Mutational analysis of a nanobody designed against a Rhodobacterales phosphotransferase

The target is a phosphotransferase from Rhodobacterales, possibly a single domain of it: MTSPPDLSGFGTATILHLLTGGFRNEVWKVEIDGKLYVAKSTRRSEAQVNWMTGLMSLAARAGFRTPQLHRSANGTYISGGFTLESYLSGHLCAEGNMPDISRALTAFHQASRALPQRPGFASCADLLTKDVGGDVDMRALPDDLRQKIRRAFAAIADQPVVPVHGDLGEINVLIADGLPPALIDWDESRVDCAFFDLQRLPGVTLSAAEEKASLAFEIATCWQSEAEYSQNLARKLT

The starting nanobody, numbered sequentially along the chain, is: QVQLVESGGGLVQAEGSLRLSCLVSGDVSNIKAMGWYRQAPGKQREFVARIHYYLDPLYADSVRGRFTISKDNSKKTLYLQMGSLQPEDTAVYYCRLWARATYWGQGTQVTVSS

The predicted pose of the binder on its target:
């Protein structure tokens, strides 16, 4: 259903157009008081969005541009099932020409390292004993696959954890002349191993254990929402 | 299985118009972007247009003002409206989807005669 979003909690919005939607999530470009925003449907809680906003502020201090989430008239980040964030200028880099963000990313991980786990989320290490976290439900996995996934998590469980963006790659990095790189789409952010933010950067090689844990996490997080994709990945996990 | 199926290609006279379609089938829930690329004979595949979940559409300089990318989420279909076609627009046009994985279509031939 393509009904317009209810953004009344954020002000009188002019809906400009749908940026994406219909598959699972809606993202709308809107104008309020002459300024551009992005309205995103969400299934996250207020506490989960508040944590994410705090993490994005730390990334901004580390030298990234990040979306700024706006509170509704009632003081919440979520109203009518939507968040409202600033529209960031820029464009994607040419394929394979992602800017070198490694220094800013290291500074970000260091500056944010004391932040506690995102409410309702779990690291790979947490999932050795916990059944749920974020989009992961270990109970939905077949028993043999669950055990393989936990063995993969156990192999990296001694690594230090930091808050990560969690979905970092070329498609989520914007560039603009004279401005720092922007990181968008923080929805998967959580405390976990730093390699989750490194794995899609140019020139990075993960260890075999890290690659297996990354594959295992992707299977677990997608098992219910993208069954065909995650089942194909599961065949690679030995 | 996620599949991208292009259609709408064909032979058209210069200054003519075509609309390409790309039907997305299969279970994909977290689409980040969709786009069009093209490959002329003897040349490398080049970017044409992209619609991103966050950004306004982006166009290659050679097609800006003549081509319009759009999507219909209810039909799971990406479109490329091509106007003012020139012989140099002759190519195989490919649909691309960025989700948790990246997918390509098989392509549809567009031929622009003078």

All structures and outcomes described here are computed, and none rests on a binding measurement.

The first candidate mutates binder tyrosine 53 to phenylalanine and arginine 100 to tyrosine. Tyr53 hydrogen-bonds to target Asn172, and Arg100 forms salt bridges with target Glu188 and Glu218. The pair is predicted to be deleterious. No reliable pose emerges, so contacts cannot explain the result, and the starting design remains the current lead.

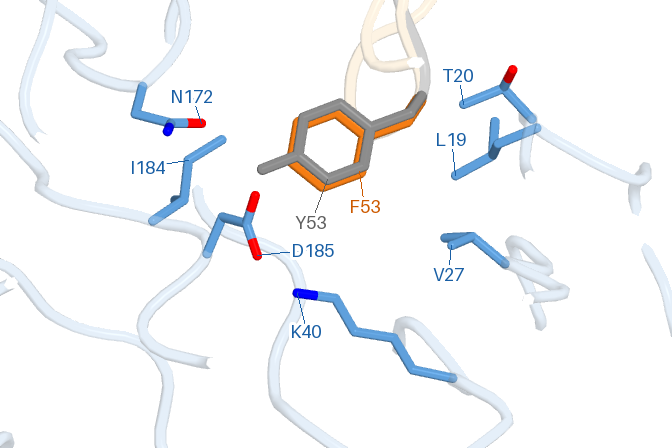
Binder tyrosine 53 (gray) to phenylalanine (orange), with target Thr20, Asn172 and Asp185 (blue). Dashes in these pictures mark polar contacts in a single prediction; only those that persist from model to model count as bonds in the text.

Next, leucine 55 changes to arginine and leucine 58 to glutamate. Leu55 lies against target Leu92 and Leu174, whereas Leu58 has no consistent partner. This candidate is superior by the score and becomes the current lead. Arg55 retains the Leu174 contact, adds target Tyr87 and hydrogen-bonds to the target backbone at Leu88 and Gly90, while Glu58 bonds to it at Leu92. Engaging this loop's backbone probably supplies the gain, though neither mutation is tested alone.

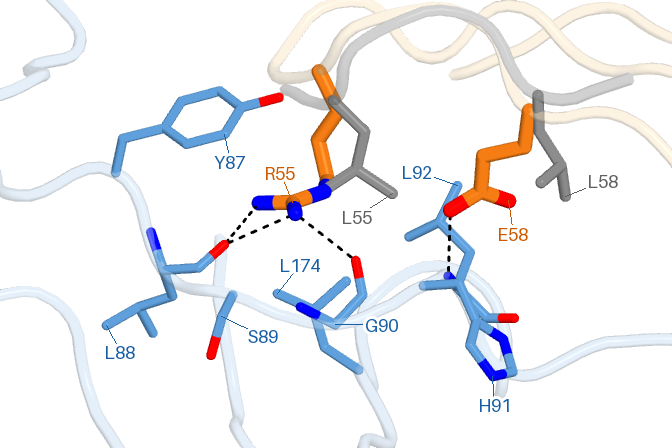
Leucine 55 to arginine and leucine 58 to glutamate, with target Tyr87 through Leu92.

Mutating arginine 100 to histidine replaces the partner of target Glu188 and Glu218. The change is predicted to be neutral and is not kept. His100 hydrogen-bonds to target Glu218 and Glu226 and still touches Cys222 and Tyr229, which may offset the lost salt bridges.

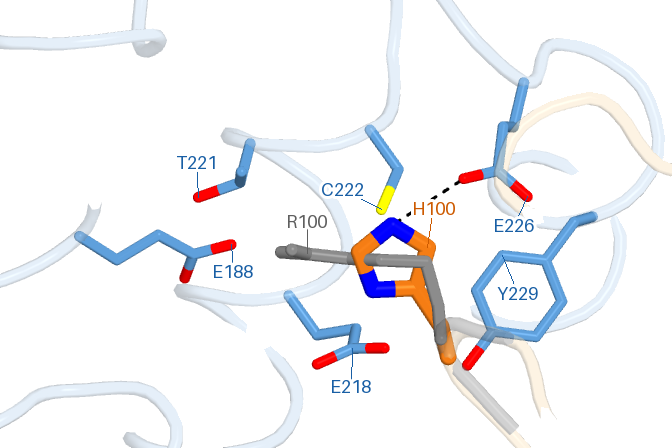
Arginine 100 to histidine, with target Glu188, Glu218 and Glu226.

Another candidate changes aspartate 56 to asparagine. Asp56 forms a salt bridge with target Lys29 and a hydrogen bond with target His17. The mutant is a poorer predicted binder. Asn56 hydrogen-bonds to Lys29 but loses His17. Because the two side chains are similar in size, the negative charge is likely what matters.

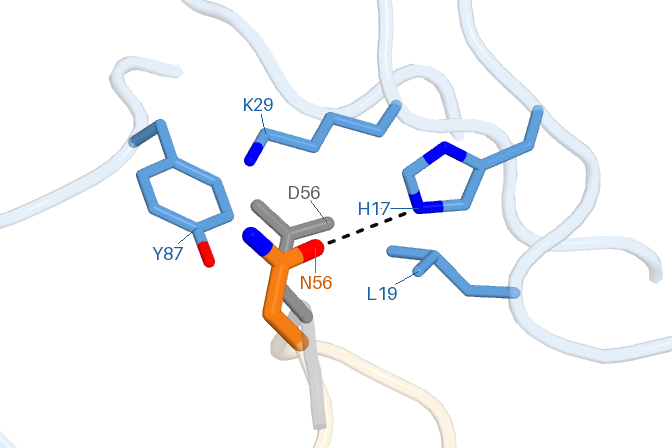
Aspartate 56 to asparagine, with target His17, Lys29 and Tyr87.

Aspartate 27 to glycine is then paired with arginine 50 to phenylalanine. Asp27 bonds to the backbone of target Glu228, and Arg50 touches target Leu92. The combination is predicted to be beneficial, and both mutations enter the current lead. Gly27 makes little contact, while Phe50 rests against target Leu92, Ala94 and Ile171, and binder Lys32 gains a salt bridge to target Glu188. An aromatic ring plausibly suits that nonpolar patch, although removing an acid beside Glu228 could also help.

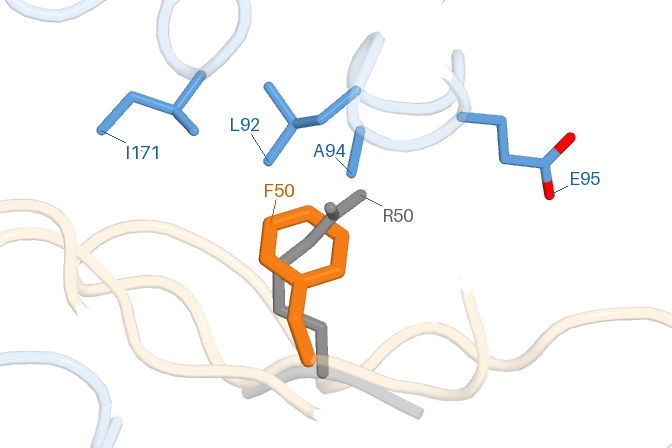
Arginine 50 to phenylalanine, with target Leu92, Ala94 and Ile171.

Asparagine 30 to tyrosine enlarges a residue that only grazes target Arg24 and Glu226. The candidate is comparable by the score, so Asn30 stays. Tyr30 contacts both more fully, but the bridge from binder Lys32 to target Glu188 disappears, perhaps cancelling any gain.

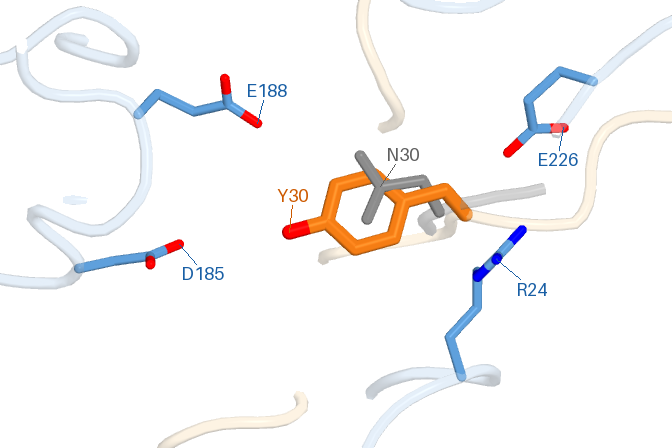
Asparagine 30 to tyrosine, with target Arg24 and Glu226.

The following candidate combines tyrosine 53 to leucine with arginine 55 to asparagine. In the current lead, Tyr53 hydrogen-bonds to target Lys40, and Arg55 to the target backbone at Leu88 and Gly90. This is a far poorer predicted binder. Leu53 touches target Leu19, Thr20 and Val27 without bonding to Lys40, and Asn55 keeps only the Gly90 bond. Both shorter side chains give up polar contacts, and either could account for the decline.

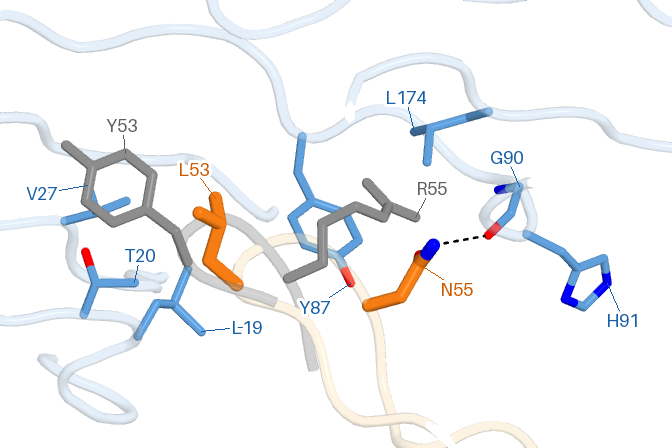
Tyrosine 53 to leucine and arginine 55 to asparagine, with target Val27, Tyr87 and Gly90.

Tyrosine 53 to phenylalanine returns, now with tyrosine 54 to tryptophan. Both tyrosines contact target Lys40, and Tyr54 also meets Glu85, Ile184 and Asp185. By the score, the pair is inferior. Phe53 lies along target Thr20 to Gly22, while Trp54 touches target Val27, Lys40 and Asp185. The missing hydroxyl bond to Lys40 or the added bulk at position 54 may be responsible.

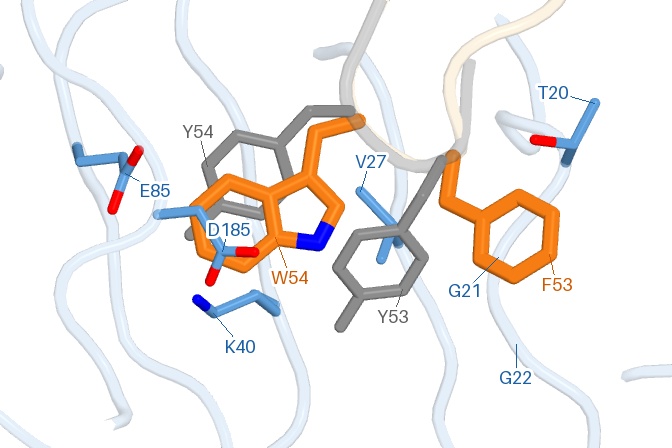
Tyrosine 53 to phenylalanine and tyrosine 54 to tryptophan, with target Gly21, Lys40 and Asp185.

A single mutation, tyrosine 54 to leucine, replaces the same ring beside target Lys40, Glu85, Ile184 and Asp185. It yields a better predicted binder, which becomes the current lead. Leu54 touches target Val27 and Asp185, and the backbones of binder Ser29 and Asn30 gain bonds to target Glu226. A smaller side chain may let the binder settle more favorably, but the local contacts alone do not explain the gain.

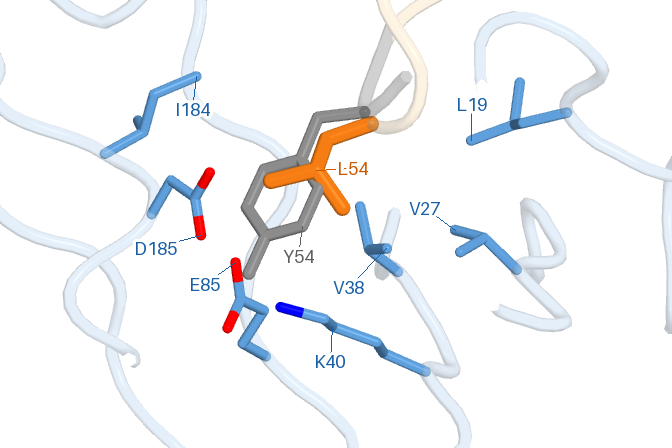
Tyrosine 54 to leucine, with target Val27, Lys40 and Asp185.

Asparagine 30 to tyrosine is next combined with arginine 55 to isoleucine. Asn30 bonds through its backbone to target Glu226, and Arg55 holds the target backbone at Leu88 and Gly90. The effect is predicted to be strongly deleterious. Tyr30 keeps its backbone bond and reaches target Asp167, whereas Ile55 touches target Tyr87 and Leu174 but makes no hydrogen bonds. Since Tyr30 was neutral in an earlier lead, losing Arg55 is the likelier cause.

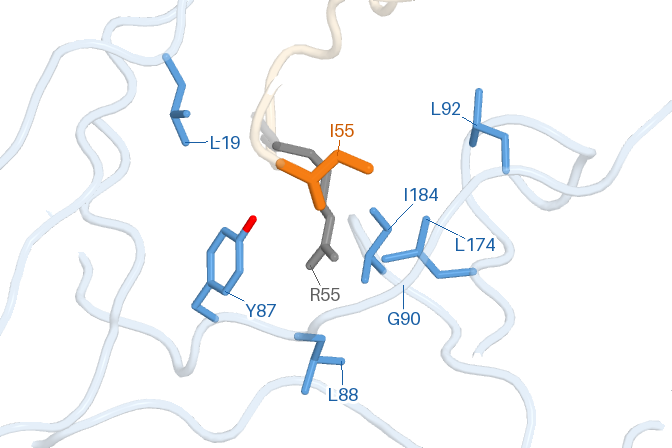
Arginine 55 to isoleucine, with target Tyr87, Leu88 and Gly90.

Arginine 55 to isoleucine also appears with alanine 101 to glycine. Arg55 grips the same loop, while Ala101 only brushes target Glu218 and Tyr229. The candidate is markedly inferior by the score. Gly101 remains peripheral, Ile55 again lacks the backbone bonds, and binder Phe50 and His52 lose their packing against target Ile171. Nonpolar contact apparently cannot replace the arginine's hydrogen bonds.

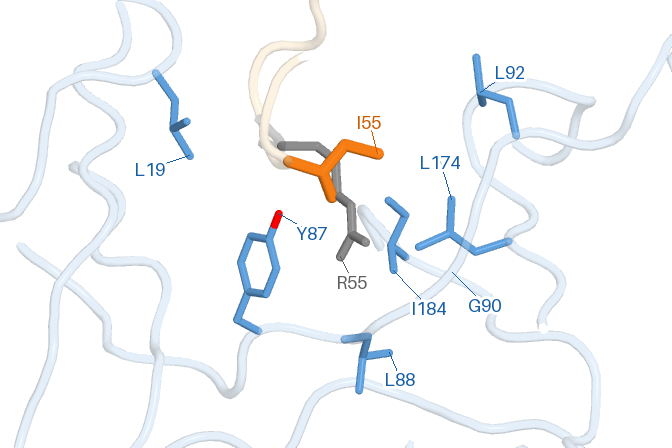
Arginine 55 to isoleucine, with target Leu88, Gly90 and Leu174.

Serine 29 to threonine is introduced with arginine 100 to serine. The Ser29 backbone bonds to target Glu226, and Arg100 pairs with target Glu188. Together they are predicted to be neutral, and neither is retained. Thr29 adds a side-chain bond to Glu226, and Ser100 bonds to target Glu218 and Tyr229. As with His100, new hydrogen bonds may compensate for the lost charge.

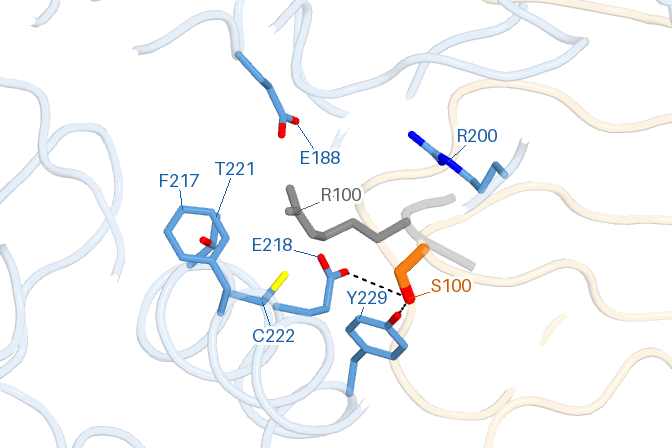
Arginine 100 to serine, with target Glu188, Glu218 and Tyr229.

A further candidate mutates aspartate 56 to leucine and tyrosine 103 to methionine. Asp56 engages target His17 and Lys29, and Tyr103 hydrogen-bonds to target Tyr229. A poorer predicted binder results. Leu56 touches target His17, Leu19 and Lys29 without a salt bridge, and Met103 has no lasting contact. This fits a preference for an acid at position 56, though losing Tyr103 may contribute.

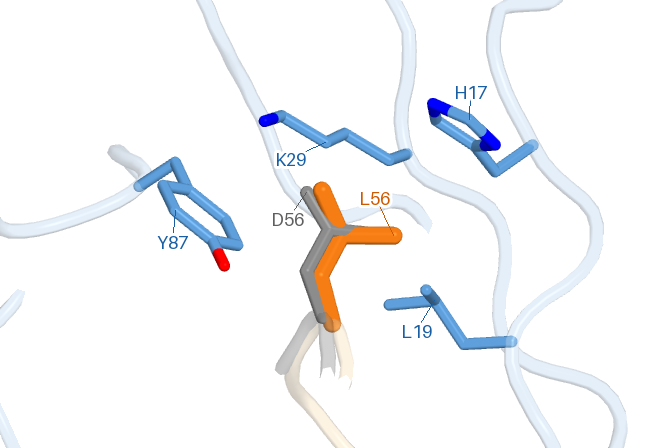
Aspartate 56 to leucine, with target His17, Leu19 and Lys29.

Glycine 26 to serine accompanies tyrosine 53 to isoleucine. Gly26 skims target Glu228 and Tyr229, while Tyr53 now hydrogen-bonds to both target Lys40 and Asp185. The mutations are predicted to be deleterious. Ser26 stays at the margin, and Ile53 touches only target Gly21 and Gly22, so the loss of the tyrosine's polar reach is a plausible cause.

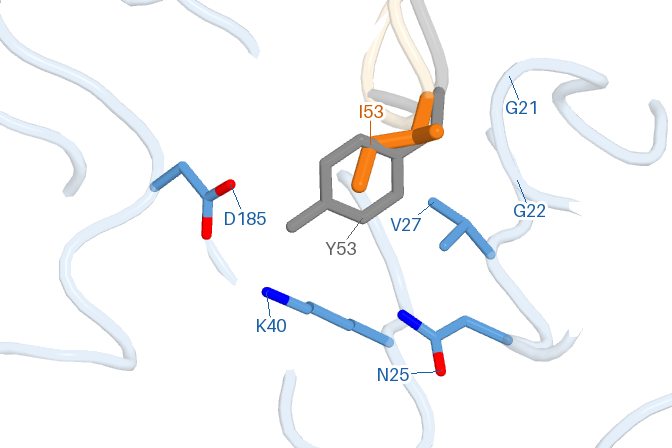
Tyrosine 53 to isoleucine, with target Gly21, Gly22, Lys40 and Asp185.

Lysine 32 to arginine is tested with tyrosine 53 to arginine. Lys32 bridges to target Asp167, Asp185 and Glu188, and Tyr53 bonds to target Lys40 and Asp185. The candidate is about equal by the score, leaving the current lead unchanged. Arg32 keeps Asp167 and Glu188 but approaches the like charge of target Arg200, while Arg53 takes over the Asp185 bridge. That polar link may explain why this replacement of Tyr53 is tolerated.

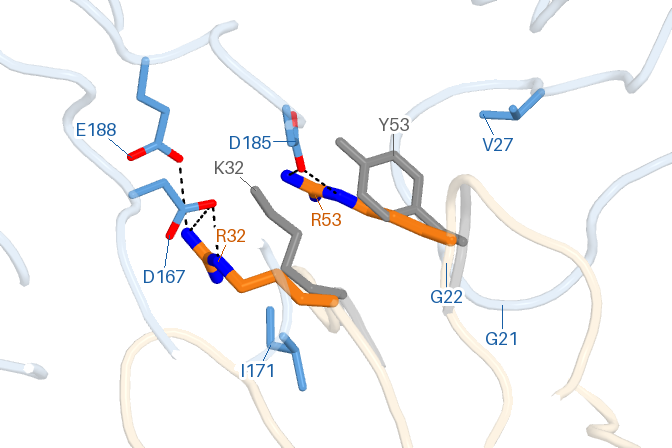
Lysine 32 to arginine and tyrosine 53 to arginine, with target Asp167, Asp185 and Glu188.

The best design overall carries aspartate 27 to glycine, arginine 50 to phenylalanine, tyrosine 54 to leucine, leucine 55 to arginine and leucine 58 to glutamate. It is a far better predicted binder than the starting nanobody, and its interface is modelled with confidence.

Its sequence is: QVQLVESGGGLVQAEGSLRLSCLVSGGVSNIKAMGWYRQAPGKQREFVAFIHYLRDPEYADSVRGRFTISKDNSKKTLYLQMGSLQPEDTAVYYCRLWARATYWGQGTQVTVSS

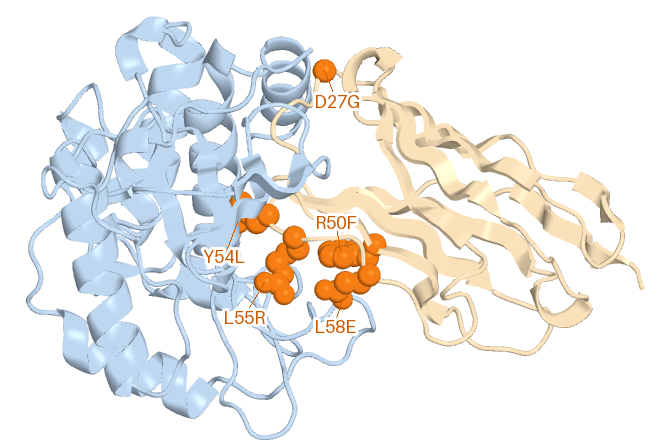
The final complex, with the target pale blue, the binder pale orange and the mutated side chains as orange spheres.

For this target, the predictions favor an interface centered on binder positions 50 to 58. Arginine at 55 and glutamate at 58 bond to the target backbone between Leu88 and Leu92, and an acid at 56 pairs with target Lys29. Position 53 appears to need a long side chain with a polar tip that reaches target Lys40 or Asp185, although it is never varied alone. Leucine is preferred to tyrosine at 54, phenylalanine at 50 covers the nonpolar patch around target Ala94, and a positive residue at 32 meets the acidic cluster around target Asp167. Positions 30 and 100 accept some other polar side chains without benefit. The predictions argue against shortening Arg55, removing the charge at 56 or placing a purely nonpolar residue at 53.